Reshaping an antibody Fv against a Bacteroidota ester cyclase

The starting design is an antibody Fv whose heavy chain (HC) and light chain (LC) sit on adjoining patches of an ester cyclase from Bacteroidota. All structures and binding outcomes here are computed estimates, not measurements.

Target: MIQFITGFHRAFSNISVQIHEVIGEANKVSLRKTITATHTGAFMGKAPTGKKVEMNVIEIDVLKDGRITDHWSRNDFMQVVQTL

Starting design: VH: EVQLQQSGPELVQPGASVKISCKTSGYNFTESYMHWVKQSHGKSLEWIGGIFVTTDKTSYKQSFKDKATLTVDKSSSTAYMELNSLTSEDSAVYYCATNNLDYWGQGTLVTVSA VL: DILLTQSPAILSVSPGERVSFSCRASQSIYDVLHWFQQRINGSPRLLIEYATELASGIPSRFSGSGSGTDFTLTINSVESEDIADYYCQQNYKDPYTFGSGTKLEIK

Here is the predicted structure of the unmutated complex.
Amino acid sequence: MIQFITGFHRAFSNISVQIHEVIGEANKVSLRKTITATHTGAFMGKAPTGKKVEMNVIEIDVLKDGRITDHWSRNDFMQVVQTL
Amino acid sequence: EVQLQQSGPELVQPGASVKISCKTSGYNFTESYMHWVKQSHGKSLEWIGGIFVTTDKTSYKQSFKDKATLTVDKSSSTAYMELNSLTSEDSAVYYCATNNLDYWGQGTLVTVSA
Amino acid sequence: DILLTQSPAILSVSPGERVSFSCRASQSIYDVLHWFQQRINGSPRLLIEYATELASGIPSRFSGSGSGTDFTLTINSVESEDIADYYCQQNYKDPYTFGSGTKLEIK
Repeated sequence: MIQFITGFHRAFSNISVQIHEVIGEANKVSLRKTITATHTGAFMGKAPTGKKVEMNVIEIDVLKDGRITDHWSRNDFMQVVQTL
Repeated sequence: EVQLQQSGPELVQPGASVKISCKTSGYNFTESYMHWVKQSHGKSLEWIGGIFVTTDKTSYKQSFKDKATLTVDKSSSTAYMELNSLTSEDSAVYYCATNNLDYWGQGTLVTVSA
Repeated sequence: DILLTQSPAILSVSPGERVSFSCRASQSIYDVLHWFQQRINGSPRLLIEYATELASGIPSRFSGSGSGTDFTLTINSVESEDIADYYCQQNYKDPYTFGSGTKLEIK
């Protein structure tokens, strides 16, 4: 998770996050969010293009004592890469 | 060897325009991005904007949107910056620099005289 | 705009000393912070990219650390050729910005 986020910030700038839903049950929180950014750095062999991209994310976080102990997510990043 | 060779110094009168060139070699210019940076005497570096050579898209710092125009000529691997309506506040050294700011031109001194 | 605050404005040290340069960002920029050296009459030269990664051809006496908002450039044994101005720069969010610089003087 941290490594993916770090790599994203190196190739994409002007990152904005919009949270659409927050759903909680017991010690779990689920988020549906959209991340928008600009392709400003080299990524997977693609030179920077300046194109704006949008990635949709659904994640589940497990909480213990106010800390995230587990994280699971799915996103459409592979489709985003195809637009570059 | 990556090289960025900028055009020579300019001495101009207020209200004039200048066009600075940045000729590149030693890397794939057509799949790149070029930054332009201003450095006034005794001051820090200020990002002006940049151009994505791959798509011709430009981005400018708001204060330079009406001052600078960035273009490229892919056939000569050369980037250009035109500064218009010059005032004494535009007197500075101007640099071009590659994607990751890892290669810089030698700088172009622009002096706007009264 | 993301403000990069460098401190101190001037560092004066003897050859062989360890010196550290501070850069603080006004908001988190993760690791998208770069360090540059500029000698008198020279163009900026990339030293460290992405907070910690030594640029090609840069001596190992240079290192970088930090993430988020607080960043440090360190020279573990200063040499006379290190006399220069040092700048931090972010390209996490446009407009890209530079710090005001720290001047390194050698006694």

Numbering is sequential along each chain. Binder residues carry HC or LC; unprefixed residues belong to the target.

HC Phe52 lies across target Thr40, Pro48, Thr49 and Gly50, while HC Thr54 and HC Thr55 hydrogen-bond to the backbone of Pro48 and Thr49, respectively. On a target helix, LC Tyr30, LC Val32 and LC Tyr92 touch His9, and Arg10 rests against LC Tyr50 while forming salt bridges with LC Asp31 and LC Glu53. The CDR-L3 loop engages target Asn14.

1. The mutant bearing HC p.Tyr33Val/HC p.Phe52Tyr/LC p.Tyr50Thr is predicted to fall far short of the starting design. No reliable pose emerges, so its contacts are unknown. The replacements remove rings beside Pro48 and Arg10 and add a hydroxyl to the ring covering Thr40, and their effects cannot be separated.

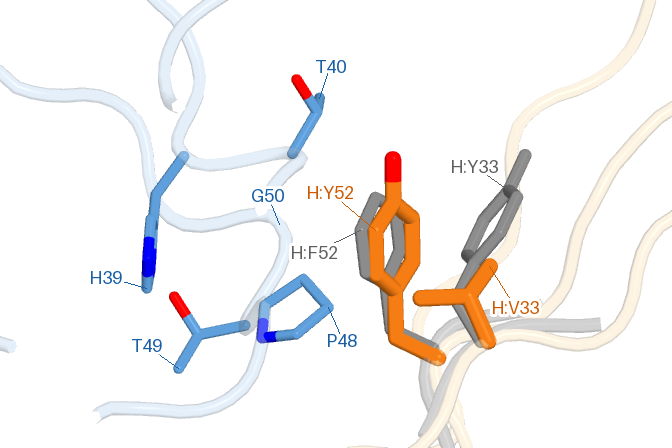
HC p.Tyr33Val/HC p.Phe52Tyr overlaid on the earlier pose, with old side chains gray, new ones orange, and target residues, including Thr40 and Pro48, blue. Each close-up shows one of several predicted models, with close polar atoms joined by dashes; the text goes by what most predictions agree on, which may be fewer bonds.

2. Versus the best design so far, LC p.Tyr30Val/LC p.Asp31Gly/LC p.Tyr96Trp is expected to bind far more weakly. It cannot be placed with confidence. Losing the ring against His9 and the charge paired with Arg10 may hurt, as may added bulk near Ser13.

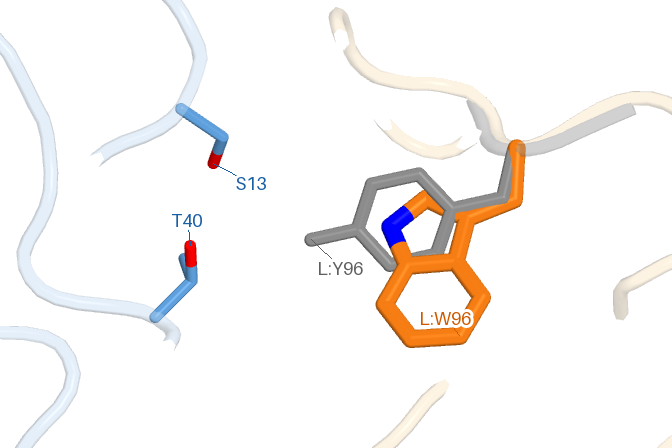
LC p.Tyr96Trp overlaid on the earlier pose, with target Ser13 and Thr40.

3. The prediction for HC p.Phe52Met/LC p.Tyr50Ser/LC p.Tyr92Asp is much poorer binding. Rings that met Pro48, Arg10 and His9 all disappear, and the pose becomes uncertain. Flexible or small side chains plausibly cannot replace those broad surfaces.

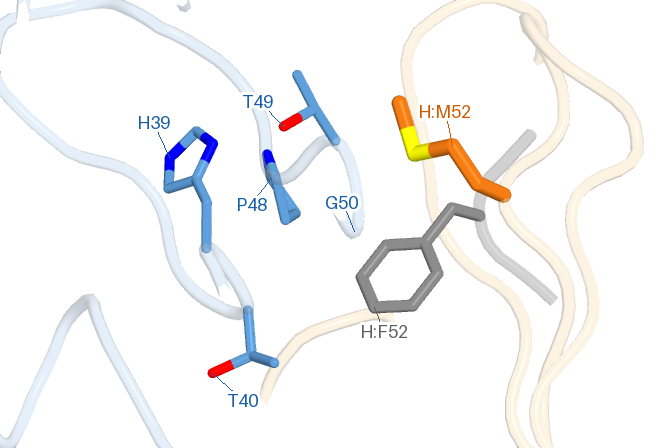
HC p.Phe52Met overlaid on the earlier pose, with target Thr40 and Pro48 to Gly50.

4. The mutant bearing HC p.Lys57Asn/LC p.Val32Leu is predicted to outperform the best design so far. HC Lys57 rested against Gly50, whereas the asparagine amide hydrogen-bonds to the Thr49 backbone. The longer LC Leu32 reaches Arg10 as well as His9, and the LC Asn91 backbone gains a bond to Ser13. Either replacement could explain the gain, and both are carried forward.

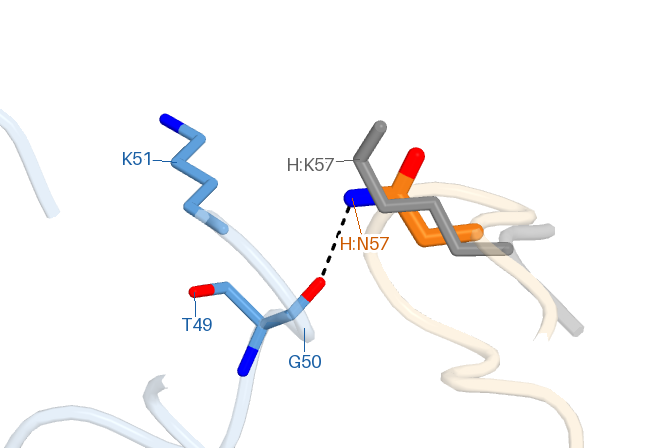
HC p.Lys57Asn with target Thr49, Gly50 and Lys51.

5. Against the best design so far, HC p.Thr55Ser/LC p.Tyr30Arg/LC p.Tyr92Lys is modelled as a far weaker binder. With no dependable pose, explanations are tentative. Serine trims the side chain that met Thr49, while arginine replaces a ring on His9 and brings positive charge toward the helix bearing Arg10.

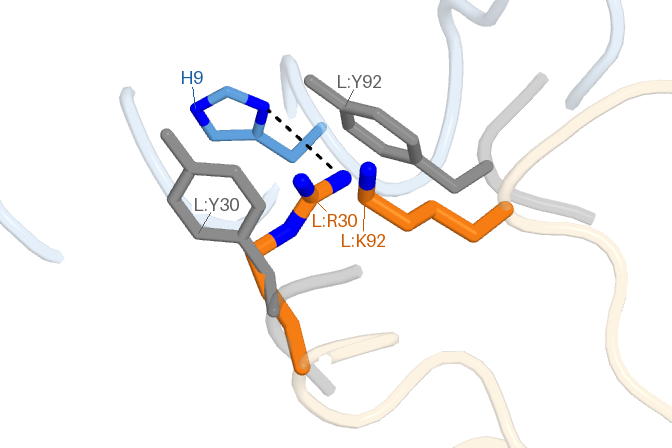
LC p.Tyr30Arg/LC p.Tyr92Lys with target His9.

6. For HC p.Asn57Ser/LC p.Tyr50Trp/LC p.Glu53Tyr, the computed result is much poorer binding. The mutant's placement is unresolved. It gives up the amide that bonded to Thr49 and an acid that paired with Arg10, and larger rings might crowd that arginine.

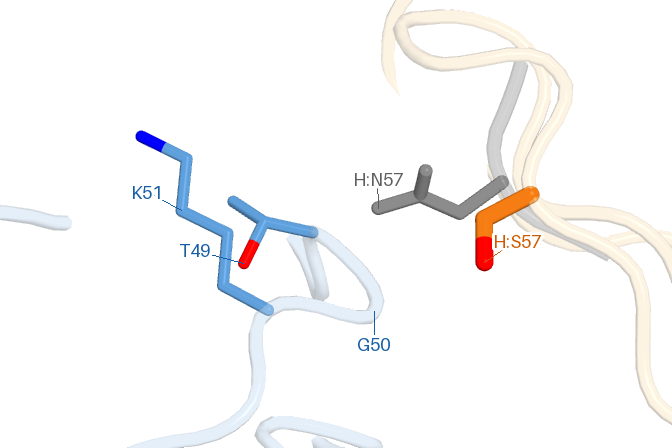
HC p.Asn57Ser with target Thr49, Gly50 and Lys51.

7. The mutant bearing HC p.Tyr33Ile/HC p.Thr54Val/LC p.Tyr92Lys is predicted to surpass the best design so far. HC Tyr33 touched Thr40; isoleucine instead meets Pro48, a suitable nonpolar partner. HC Val54 only grazes the target, as the threonine had come to do, and LC Lys92 keeps the backbone-to-backbone bond with Asn14. All three are carried forward, so this lysine is tolerable despite mutant 5.

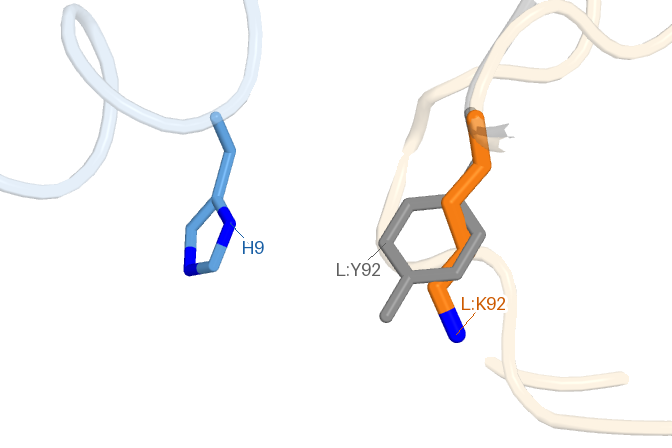
LC p.Tyr92Lys with target His9.

8. Versus the best design so far, LC p.Glu53Asn/LC p.Lys93Pro/LC p.Asp94Ser is expected to be much the weaker binder. Neutral LC Asn53 loses the salt bridge to Arg10. LC Ser94 keeps its backbone bond to Asn14 but no longer nestles against it, and LC Pro93 remains peripheral. Removing the acids is a plausible cause.

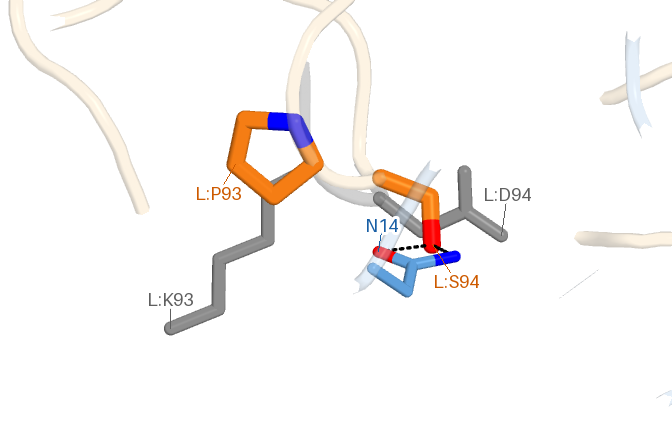
LC p.Lys93Pro/LC p.Asp94Ser with target Asn14.

9. The forecast for HC p.Val54Phe/LC p.Tyr50Phe is poorer binding. HC Phe54 merely brushes the target loop despite its size, and LC Phe50 still lies against Arg10 without the hydroxyl. These similar contacts do not explain the decline.

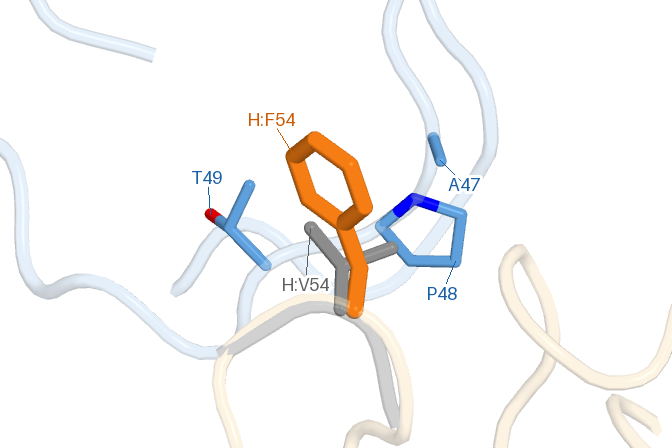
HC p.Val54Phe with target Ala47, Pro48 and Thr49.

10. The mutant bearing HC p.Phe52Tyr/LC p.Lys93Asn/LC p.Asp94Glu is predicted to outperform the best design so far. HC Tyr52 covers the same patch as phenylalanine, and LC Asn93 stays marginal. LC Glu94 adds a side-chain hydrogen bond to Asn14, perhaps through its longer reach, and LC Tyr96 gains one to Ser13. All three replacements are carried forward, with their individual contributions unknown.

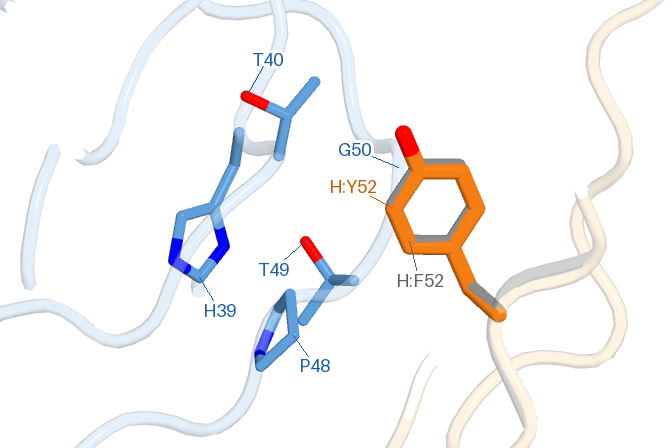
HC p.Phe52Tyr with target Thr40 and Pro48 to Gly50.

11. Compared with the best design so far, HC p.Thr55Leu/LC p.Leu32His is modelled as the weaker binder. HC Leu55 touches Thr49 and Lys51 but has no hydroxyl for the Thr49 backbone, and LC Glu94 loses its side-chain bond to Asn14. New bonds from LC His32 to the His9 backbone and HC Asn57 to the Gly50 backbone apparently do not compensate.

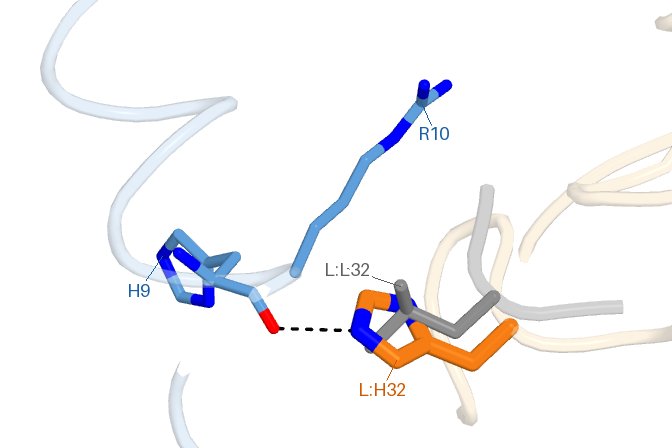
LC p.Leu32His with target His9 and Arg10.

12. For HC p.Glu31Leu/HC p.Thr55Ile/LC p.Asn93Tyr, the prediction is poorer binding. HC Leu31 retains contact with Ala47, and LC Tyr93 now leans on Asn14. However, HC Ile55, though branched like threonine, cannot keep the hydrogen bond to Thr49, and LC Tyr96 loses its bond to Ser13. These losses may outweigh bonds gained elsewhere to Gly50 and His9.

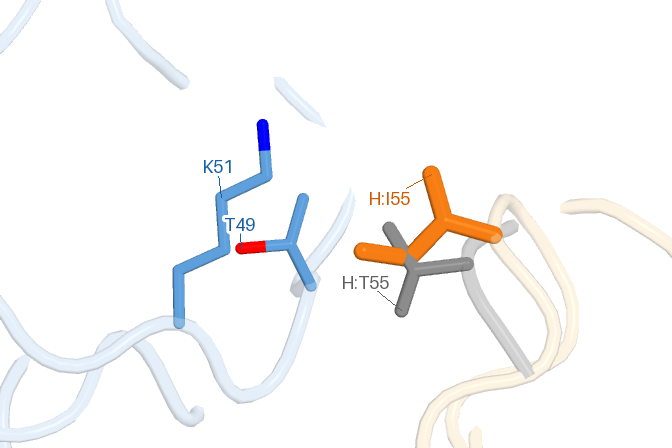
HC p.Thr55Ile with target Thr49 and Lys51.

13. The mutant bearing LC p.Leu32Tyr/LC p.Glu53Arg is predicted to trail the best design so far by a wide margin. A positive charge now sits beside Arg10 in place of a salt bridge, suggesting repulsion. LC Tyr32 bonds to the backbone of His9 and Phe12 but leaves Arg10, and side-chain bonds to Asn14 and Ser13 disappear.

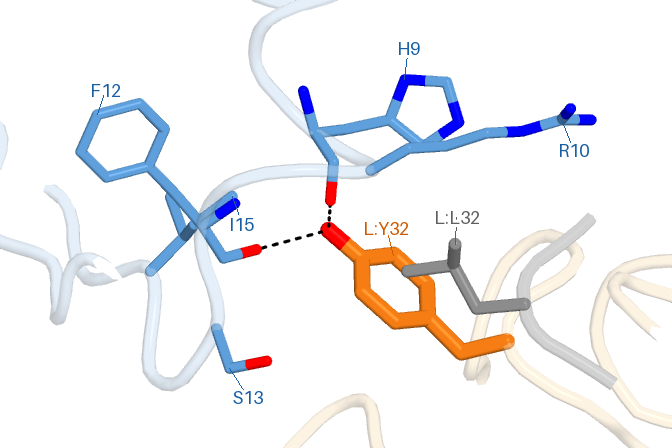
LC p.Leu32Tyr with target His9, Arg10 and Phe12.

14. Versus the best design so far, LC p.Glu53Tyr/LC p.Lys92Leu is expected to bind more weakly. LC Leu92 preserves the backbone bond to Asn14, and LC Asn93 gains a bond there. LC Tyr53 hardly reaches Arg10, making the lost salt bridge the likelier cause.

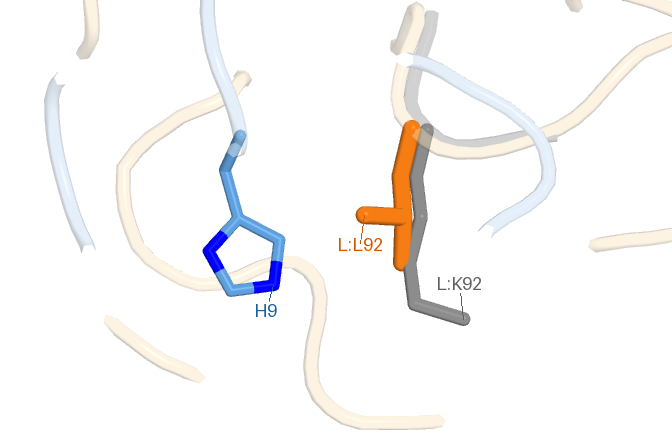
LC p.Lys92Leu with target His9.

15. The computed verdict on HC p.Tyr52Ser/LC p.Tyr50Phe is poorer binding. HC Ser52 bonds to the Pro48 backbone but covers only Thr49 of the former patch, which may be a poor trade. LC Phe50 still meets Arg10, yet it also appears in mutant 9 and could share the blame.

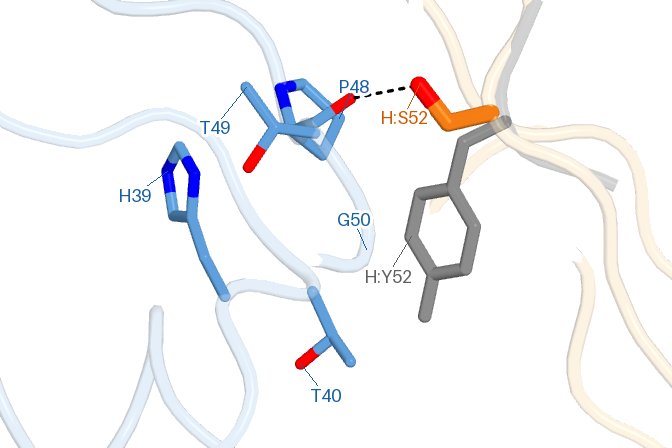
HC p.Tyr52Ser with target Thr40 and Pro48 to Gly50.

16. The mutant bearing HC p.Tyr52Trp/LC p.Asp31Asn/LC p.Tyr50Gln is predicted to perform far below the best design so far. No trustworthy pose is available. Arg10 is deprived of both an acidic and an aromatic partner, and tryptophan may be too bulky for the patch around Pro48.

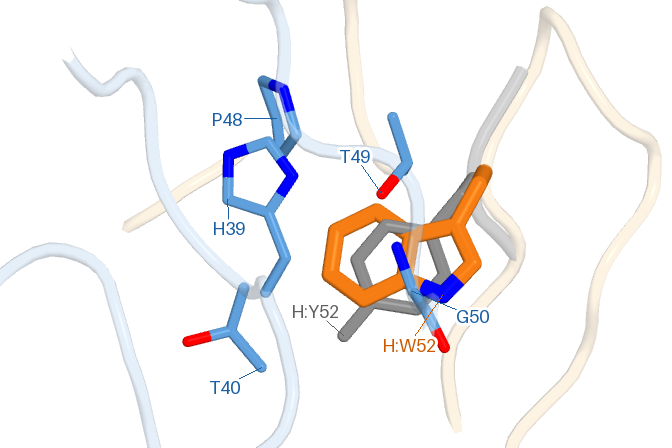
HC p.Tyr52Trp overlaid on the earlier pose, with target Thr40 and Pro48 to Gly50.

The best design overall is mutant 10, which accumulates HC p.Tyr33Ile/p.Phe52Tyr/p.Thr54Val/p.Lys57Asn and LC p.Val32Leu/p.Tyr92Lys/p.Lys93Asn/p.Asp94Glu. It is predicted to bind far better than the start, with moderate confidence in the modelled interface.

Final design: VH: EVQLQQSGPELVQPGASVKISCKTSGYNFTESIMHWVKQSHGKSLEWIGGIYVVTDNTSYKQSFKDKATLTVDKSSSTAYMELNSLTSEDSAVYYCATNNLDYWGQGTLVTVSA VL: DILLTQSPAILSVSPGERVSFSCRASQSIYDLLHWFQQRINGSPRLLIEYATELASGIPSRFSGSGSGTDFTLTINSVESEDIADYYCQQNKNEPYTFGSGTKLEIK

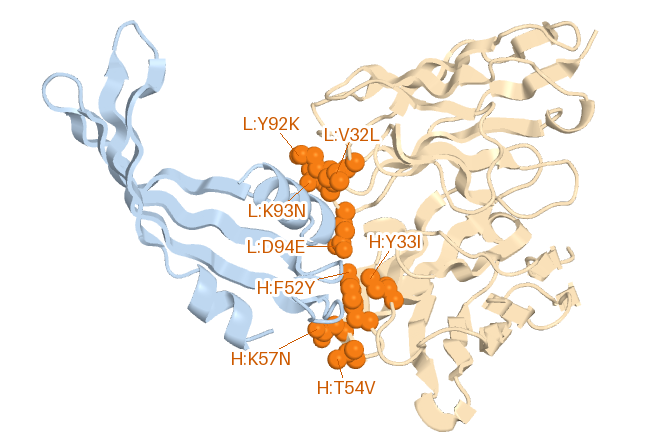
The final complex, with the target pale blue, the binder pale orange and side chains differing from the start as orange spheres.

What this target wants must be inferred, because no replacement is tested alone. At the helix, the predictions favor surrounding Arg10 with acidic LC Asp31 and LC Glu53 and aromatic LC Tyr50, while LC Tyr30 and nonpolar LC Leu32 cover His9. Around Ser13 and Asn14, they favor hydrogen-bonding side chains, LC Tyr96 and LC Glu94. LC position 92 bonds through its backbone, a contact that tyrosine, lysine and leucine all preserve.

Along Pro48 to Gly50, the predictions favor a tyrosine or phenylalanine ring at HC position 52, nonpolar HC Ile33, and polar HC Thr55 and HC Asn57 to engage the Thr49 backbone. They argue against removing or reversing the negative charges near Arg10, replacing LC Tyr30 or LC Tyr50, departing much from the size of HC Tyr52, or making HC Thr55 hydrophobic, even when new contacts appear in exchange.